The target is a YlxR family protein from Chloroflexota, possibly just one domain of it.

Target sequence: MRTSSRPAAGGRPRPQRTCVACRQEADQSSLVRIVRTAEGRVQVDERGKAAGRGAYLHPSAACWQRGVAGPLQGALRVTLEESDREALRAYAGRFTAPGADGHTDGDIEASV

Its site spans short strands, helices and neighboring loops. The binder is a nanobody, numbered sequentially along its chain, and the model cannot place the starting design on the target with confidence.

Starting nanobody: QVQLVESGGGLVQAGDSLRLSCAASGRTDDIILMGWFRQAPGKERERVASISGSSGSTDYADSVKGRFTISRDNAKRTLYLQMNTLKPEDTAVYYCAALSSEVKLYWGQGTQVTVSS

Here is the predicted structure of the unmutated complex.
């Protein structure tokens, strides 16, 4: 089980989680949860209710590109097939539009 | 599993509008994202627009912002793309895509949109 906590400061605690890509802490509600199911498959858990080992990523193309390249596999203890990576990149594309200045999804200064 | 069938493509003149539809069937209750992609001759497939299944939030490629509108009718399990002020550079095969929460990406067979000047 991953633990990520900070001491309560006397108010209502807001759950904190660490993005597996950039290693920065953030409110759980600001991150996208990805889980490994009992069948060993990967699931994006937008509602935060799915059972299983979870990992978190910022809703940004940069964090998803980095996370899919390695850290997400380690955090979930799962092997990502190319089809899994393709689907996760498609999900991440909603955070940035493809276009002339898109260097997200790993398209940094890529020529045609 | 999910099946997607696009319709509404065709040949139009620059400045015209078209509305694409994508009928989804099968197990659609775990779809977390739907979207439209397009592929012009000699180019890679690119995302045009997407809509989140849970929040309904939308996102658009810069090249279509203000001209295209993605929408969804959950009762009919249909995704739409309203394309206004079409330009020759919008010519492409348009594909509907759906992503399940189990990280499975489904594609339709595509519908051709041709915009002549």
């Amino acid at each position: 089980m991953r633990t990520s906590s900070r001491p309560a400061a006397g108010g209502r605690p807001r759950p904190q989680r660490t993005c597996v890509a950039c290693r920065q802490e953030a409110d759980q509600s600001s991150l996208v949860r990805i889980v490994r199911t009992a069948e060993g498959r990967v699931q994006v858990d937008e509602r935060g209710k799915a059972a299983g080992r979870g990992a978190y990523l910022h809703p940004s193309a940069a964090c998803w590109q980095r996370g899919v390249a390695g850290p997400l596999q380690g955090a979930l203890r799962v092997t990502l097939e190319e089809s899994d990576r393709e689907a996760l990149r498609a999900y991440a594309g909603r955070f940035t539009a493809p276009g002339a200045d898109g260097h997200t999804d790993g398209d940094i200064e890529a020529s045609v | 599993q999910v099946q997607l069938v696009e319709s509404g493509g065709g040949l139009v003149q620059a400045g015209d509008s078209l509305r694409l539809s994508c009928a989804a069937s099968g197990r659609t209750d775990d779809i977390i994202l739907m979207g439209w992609f397009r592929q012009a001759p000699g180019k890679e497939r690119e995302r045009v627009a997407s809509i989140s299944g849970s929040s309904g939030s939308t996102d658009y490629a810069d090249s279509v912002k203000g001209r295209f509108t993605i929408s969804r009718d959950n009762a009919k399990r249909t995704l739409y793309l309203q394309m206004n002020t079409l330009k020759p550079e919008d010519t492409a095969v348009y594909y509907c895509a759906a992503l399940s929460s189990e990280v499975k990406l489904y594609w339709g067979q595509g519908t051709q949109v041709t915009v002549s000047s």

All structures and binding effects here come from prediction, and none from experiment. Each variant makes swaps in the nanobody and is compared with the reference, the best design so far.

## S52R+S54I

With S52R+S54I in CDR2, computed binding stays about level. Neither the start nor this variant docks convincingly, so there are no reliable contacts to compare. The start remains the reference.

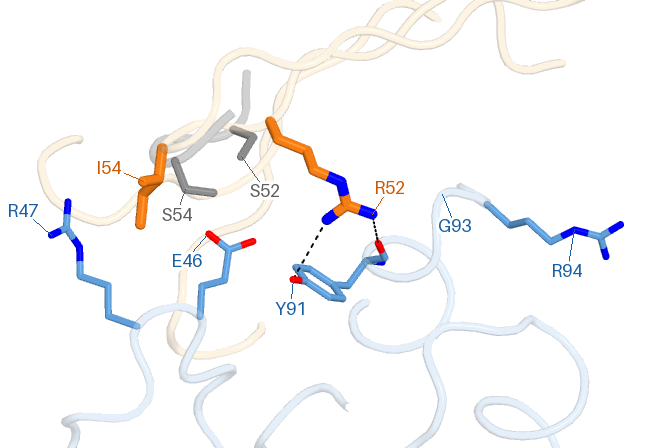
S52R+S54I near target Glu46, Tyr91 and Arg94, with old side chains in gray, new ones in orange and target residues in blue. Dashes in these pictures mark polar contacts in a single prediction; the text follows the consensus of the predictions, so the two can differ.

## E102W

E102W, in CDR3, is expected to help greatly. The design with Glu102 has no dependable placement, whereas Trp102 settles against target Thr37, Arg41 and Gln43. Its broad ring probably anchors the loop by covering the nonpolar parts of these strand side chains. This variant becomes the reference.

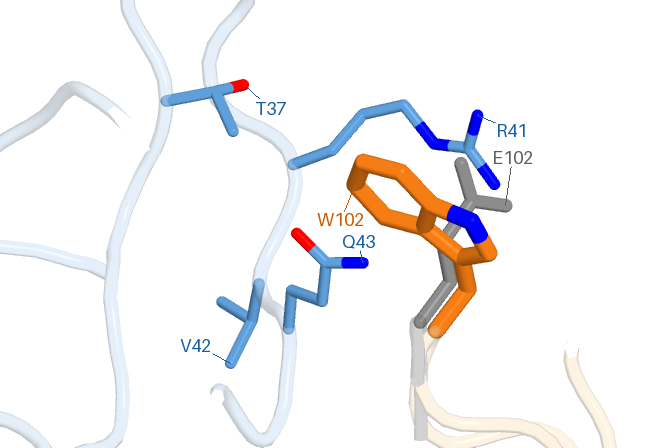
E102W with target Thr37, Arg41 and Gln43.

## S101R

Computed binding goes down with S101R in CDR3. Ser101 hydrogen-bonds to target Gln43 and pairs backbone to backbone with target Val44. Arginine keeps the pairing but only leans on Gln43, and binder Arg45 loses its salt bridge to target Glu86. The missing hydrogen bond may account for part of the cost. Serine stays.

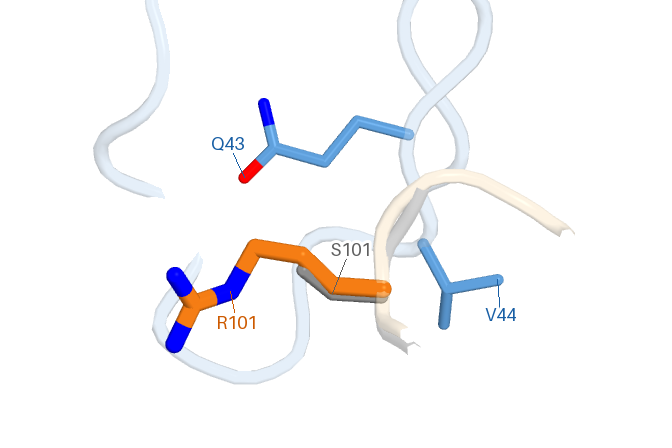
S101R with target Gln43 and Val44.

## L99P

The CDR3 swap L99P is expected to hurt badly. Leu99 rests on Ala87 and Tyr91 of a target helix, and with proline the model no longer finds a credible pose. Proline offers less nonpolar reach and restricts the backbone, so it may distort the loop as well. The swap is dropped.

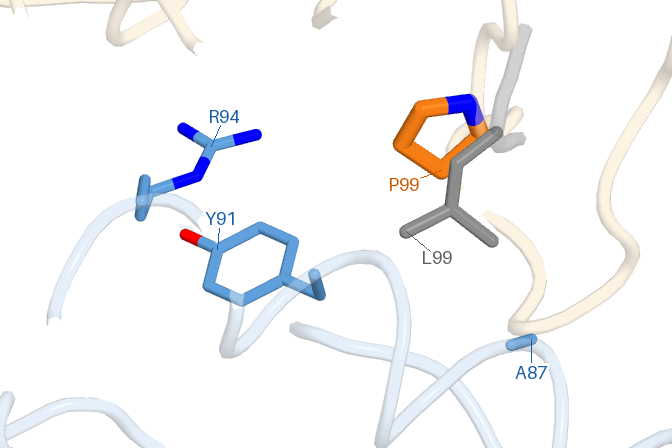
L99P with target Ala87 and Tyr91.

## L105M

L105M, further along CDR3, lowers computed binding. Leu105 covers target Glu86, Ala87 and Ala90, while methionine reaches only Ala90. Binder Arg45, Arg47 and Asp59 also lose their contacts with target Glu86, Gly93 and Arg94, respectively. Branched leucine seems to fit this helix face better than a flexible chain, and it is retained.

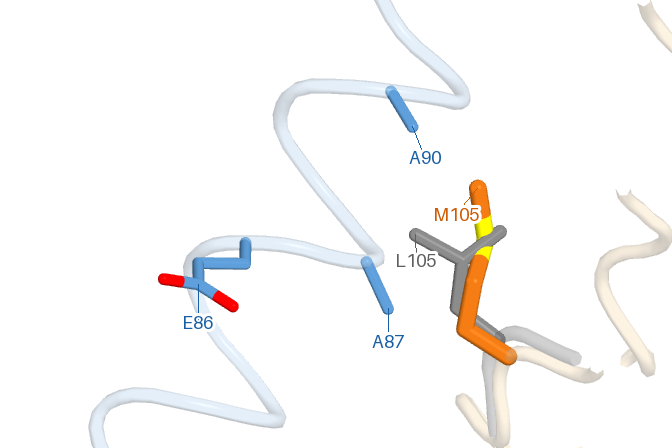
L105M with target Glu86, Ala87 and Ala90.

## S57F

With S57F in CDR2, computed binding goes down sharply. Ser57 only grazes target Arg94, and phenylalanine finds no lasting contact. The nanobody shifts, and its Arg45 salt bridge to target Glu86 breaks. The ring may be too bulky for the original arrangement. The reference is unchanged.

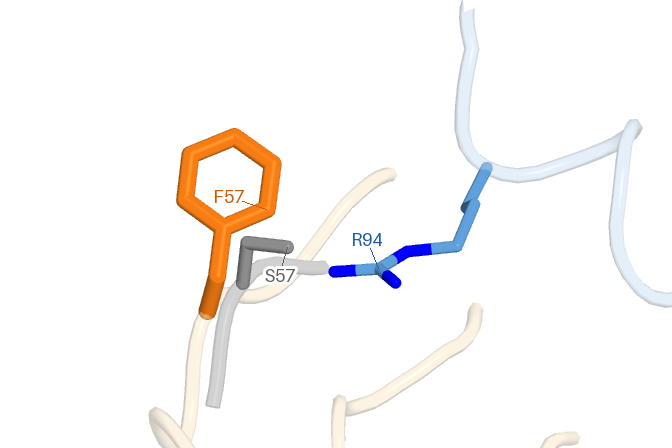
S57F with target Arg94.

## S101D

S101D is expected to hurt a great deal. Serine's links to target Gln43 and Val44 give way to a complex with no trustworthy pose. Since arginine also fares poorly, the position may dislike charge of either sign, and aspartate additionally lacks serine's hydrogen-bond donor. The variant is set aside.

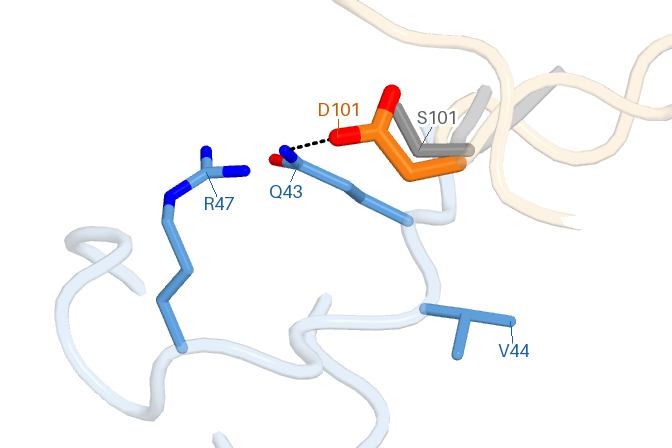
S101D with target Gln43, Val44 and Arg47.

## L33P

Computed binding falls steeply for L33P in CDR1. Leu33 lies against target Tyr91 and Arg94, while the proline variant cannot be docked reliably. Lost packing and a strained backbone are both plausible causes. Leucine stays.

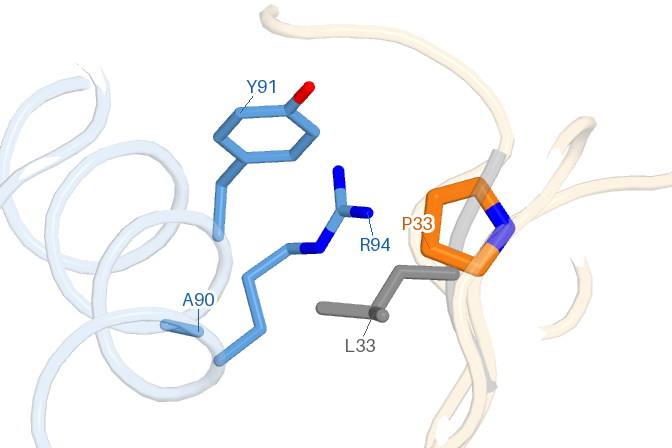
L33P, laid onto the earlier design's pose, with target Tyr91 and Arg94.

## D59N+L99I

Together, D59N+L99I are expected to help. In CDR2, Asp59 simply touches target Arg94; asparagine keeps that contact and adds a hydrogen bond to its backbone, plausibly because an amide can donate where a carboxylate cannot. In CDR3, isoleucine holds on to target Tyr91 and trades Ala87 for Ala90.

The salt bridge from binder Arg45 to target Glu86 disappears, so it is evidently dispensable. Neither swap can be credited alone, and both enter the reference.

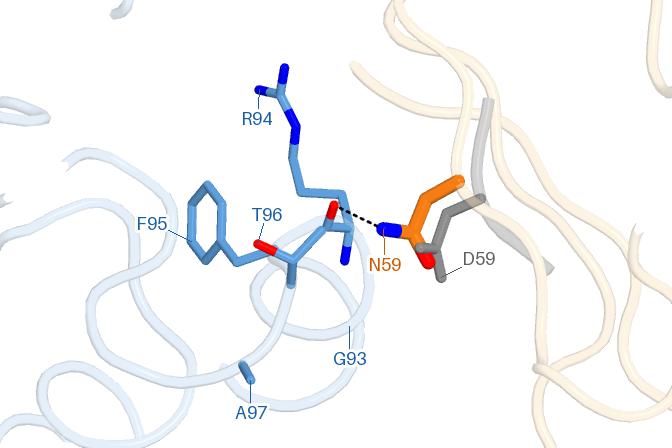
D59N with target Arg94 and Thr96.

## S55D

Computed binding goes up with S55D in CDR2. Ser55 merely brushes target Arg94, whereas aspartate forms a salt bridge with it. Binder Ser57 now hydrogen-bonds to that arginine, binder Asn59 bonds to the backbone of target Thr96, and binder Asp62 meets target Gly99. The charge pair appears to steady this whole edge of the interface. Asp55 is carried forward.

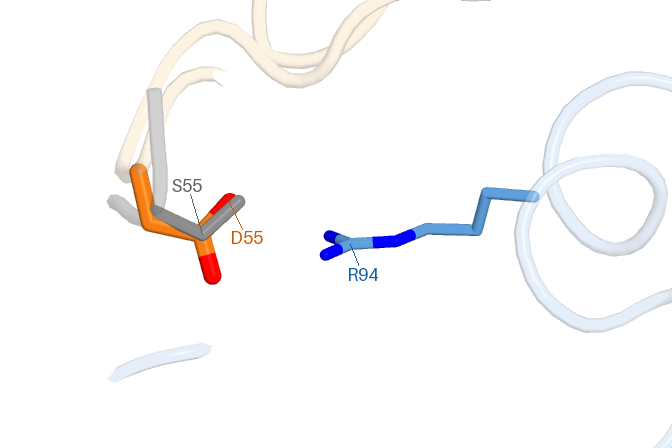
S55D with target Arg94.

## K104E+L105F

The CDR3 pair K104E+L105F is expected to hurt severely. Lys104 scarcely reaches target Ala87, while glutamate gains a salt bridge to target Arg41. Phenylalanine covers target Glu86, Ala87 and Ala90, as leucine does. Farther off, binder Asn59 and Asp62 lose hydrogen bonds to the backbone of target Thr96 and Gly99. The local contacts do not explain the drop, and the blame cannot be divided. Both swaps are discarded.

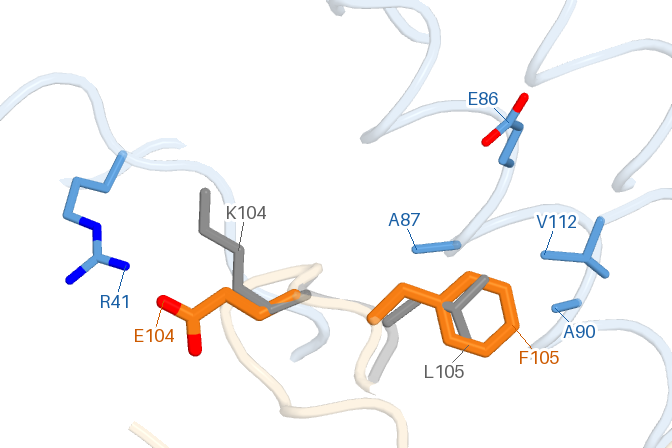
K104E+L105F with target Arg41, Glu86, Ala87 and Ala90.

## I32L+S101L

I32L+S101L brings computed binding down. In CDR1, leucine touches the same target residues as isoleucine: Val44, Glu46 and Tyr91. Leu101 preserves the backbone pairing with target Val44 but cannot hydrogen-bond to Gln43 through its side chain. That echoes S101R, although I32L may contribute. Neither is kept.

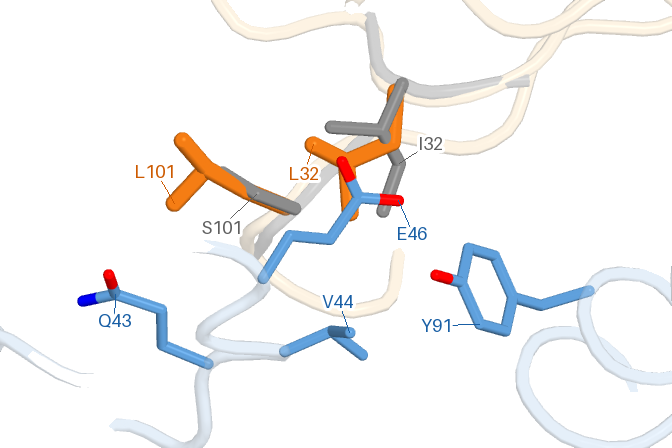
I32L+S101L with target Gln43, Val44, Glu46 and Tyr91.

## S50R

Computed binding drops heavily with S50R in CDR2. Ser50 is only just within reach of target Arg94, while arginine hydrogen-bonds to the backbone of target Gly93, Arg94 and Thr96. The pose moves, however: binder Ser57 and Asn59 lose their hydrogen bonds to Arg94, and binder Arg47 leaves Gly93. The long side chain seems to gain its contacts by displacing its neighbors. The reference stands.

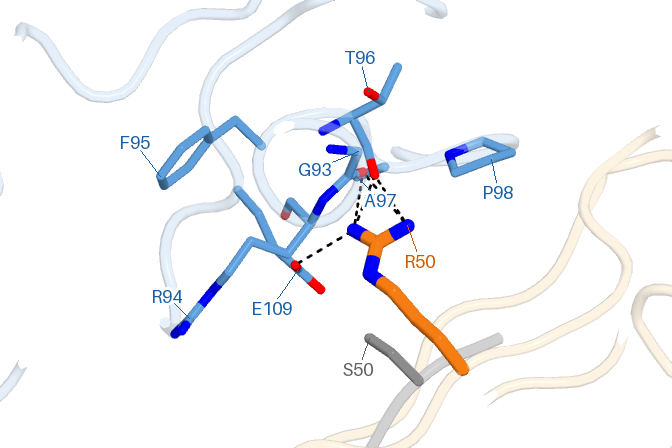
S50R with target Gly93, Arg94 and Thr96.

## S52A

S52A is expected to make little difference. Serine's hydrogen bond to target Arg94 dwindles to a faint touch, and binder Ser54 loses its bond to target Glu46. Both bonds look expendable, perhaps because other CDR2 residues still hold Arg94. With no gain, Ser52 remains.

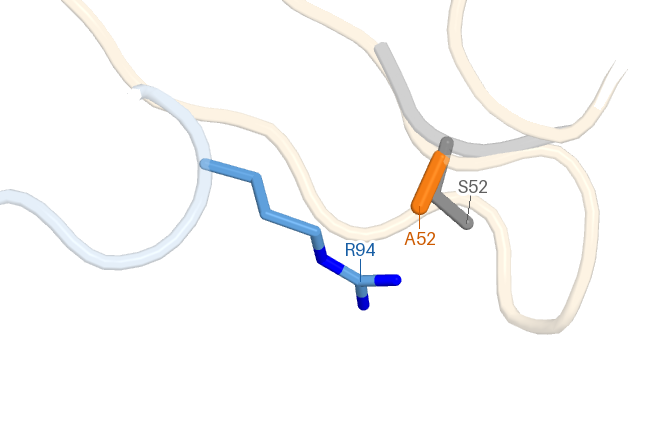
S52A with target Arg94.

## S101Q

Computed binding holds steady with S101Q. Like serine, glutamine hydrogen-bonds to target Gln43 and pairs with the Val44 backbone, and it adds some packing on Gln43. Set beside arginine, aspartate and leucine, this suggests that neutral hydrogen bonding matters more here than small size. The reference keeps serine.

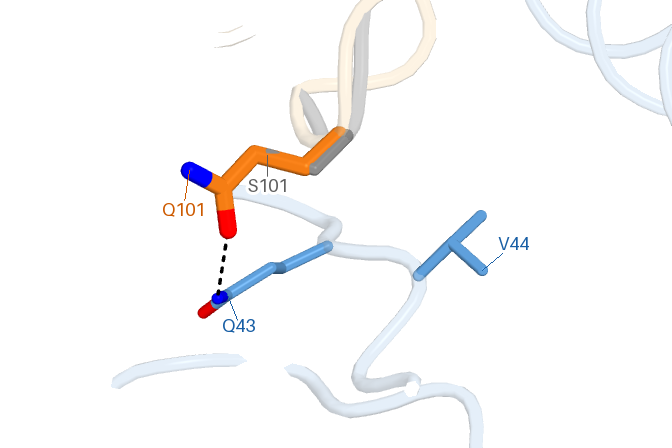
S101Q with target Gln43 and Val44.

## V103M

V103M, in CDR3, is expected to hurt substantially. Val103 nestles among target Val42, Asp84 and Leu88. Methionine exchanges Asp84 for Val44, and binder Ser101 gains packing on target Gln43. These modest changes do not readily explain so large a loss, though the space between strand and helix may need a compact, branched side chain. The swap is not adopted.

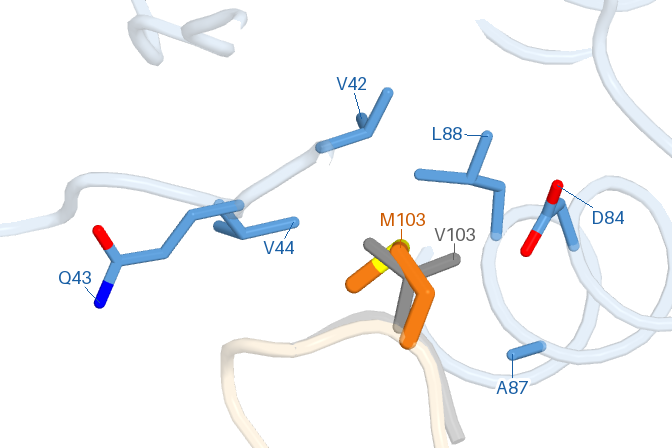
V103M with target Val42, Val44, Asp84 and Leu88.

## What the target wants

The best design is S55D+D59N+L99I+E102W. Its computed binding is far above that of the start, and its interface is predicted with confidence.

Final sequence: QVQLVESGGGLVQAGDSLRLSCAASGRTDDIILMGWFRQAPGKERERVASISGSDGSTNYADSVKGRFTISRDNAKRTLYLQMNTLKPEDTAVYYCAAISSWVKLYWGQGTQVTVSS

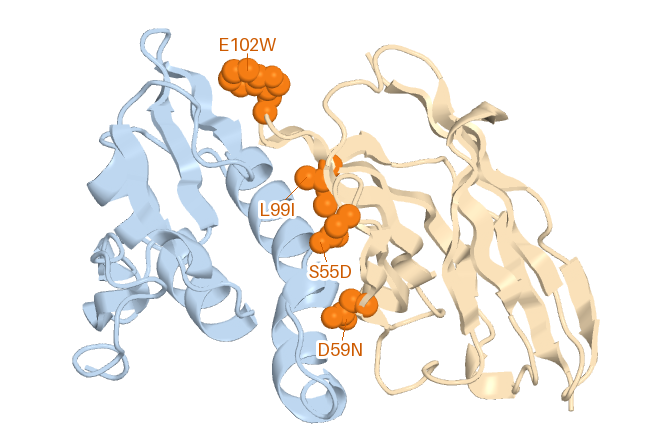
The whole complex, with the target pale blue, the binder pale orange and side chains that differ from the start as orange spheres.

Along the target's strands, the predictions favor tryptophan at binder position 102, over Thr37, Arg41 and Gln43. Position 101 suits serine or glutamine, hydrogen-bonding to target Gln43 while its backbone pairs with Val44. Binder Val103 fits between target Val42 and Leu88. Around target Ala87, Ala90 and Tyr91, the favored designs carry branched nonpolar side chains at binder positions 32, 33, 99 and 105.

Target Arg94 is the polar hub, best met by binder Asp55, Ser57 and Asn59, with the hydroxyl at position 52 optional. Framework Arg47 and Asp62 extend the modelled interface toward target Gly99 and Asp101, though neither is varied here.

The predictions disfavor proline at binder positions 33 and 99, bulky residues at 50 and 57, charge at 101, and methionine at 103 or 105. A new salt bridge or hydrogen bond is no guarantee of better computed binding, especially when existing contacts give way elsewhere.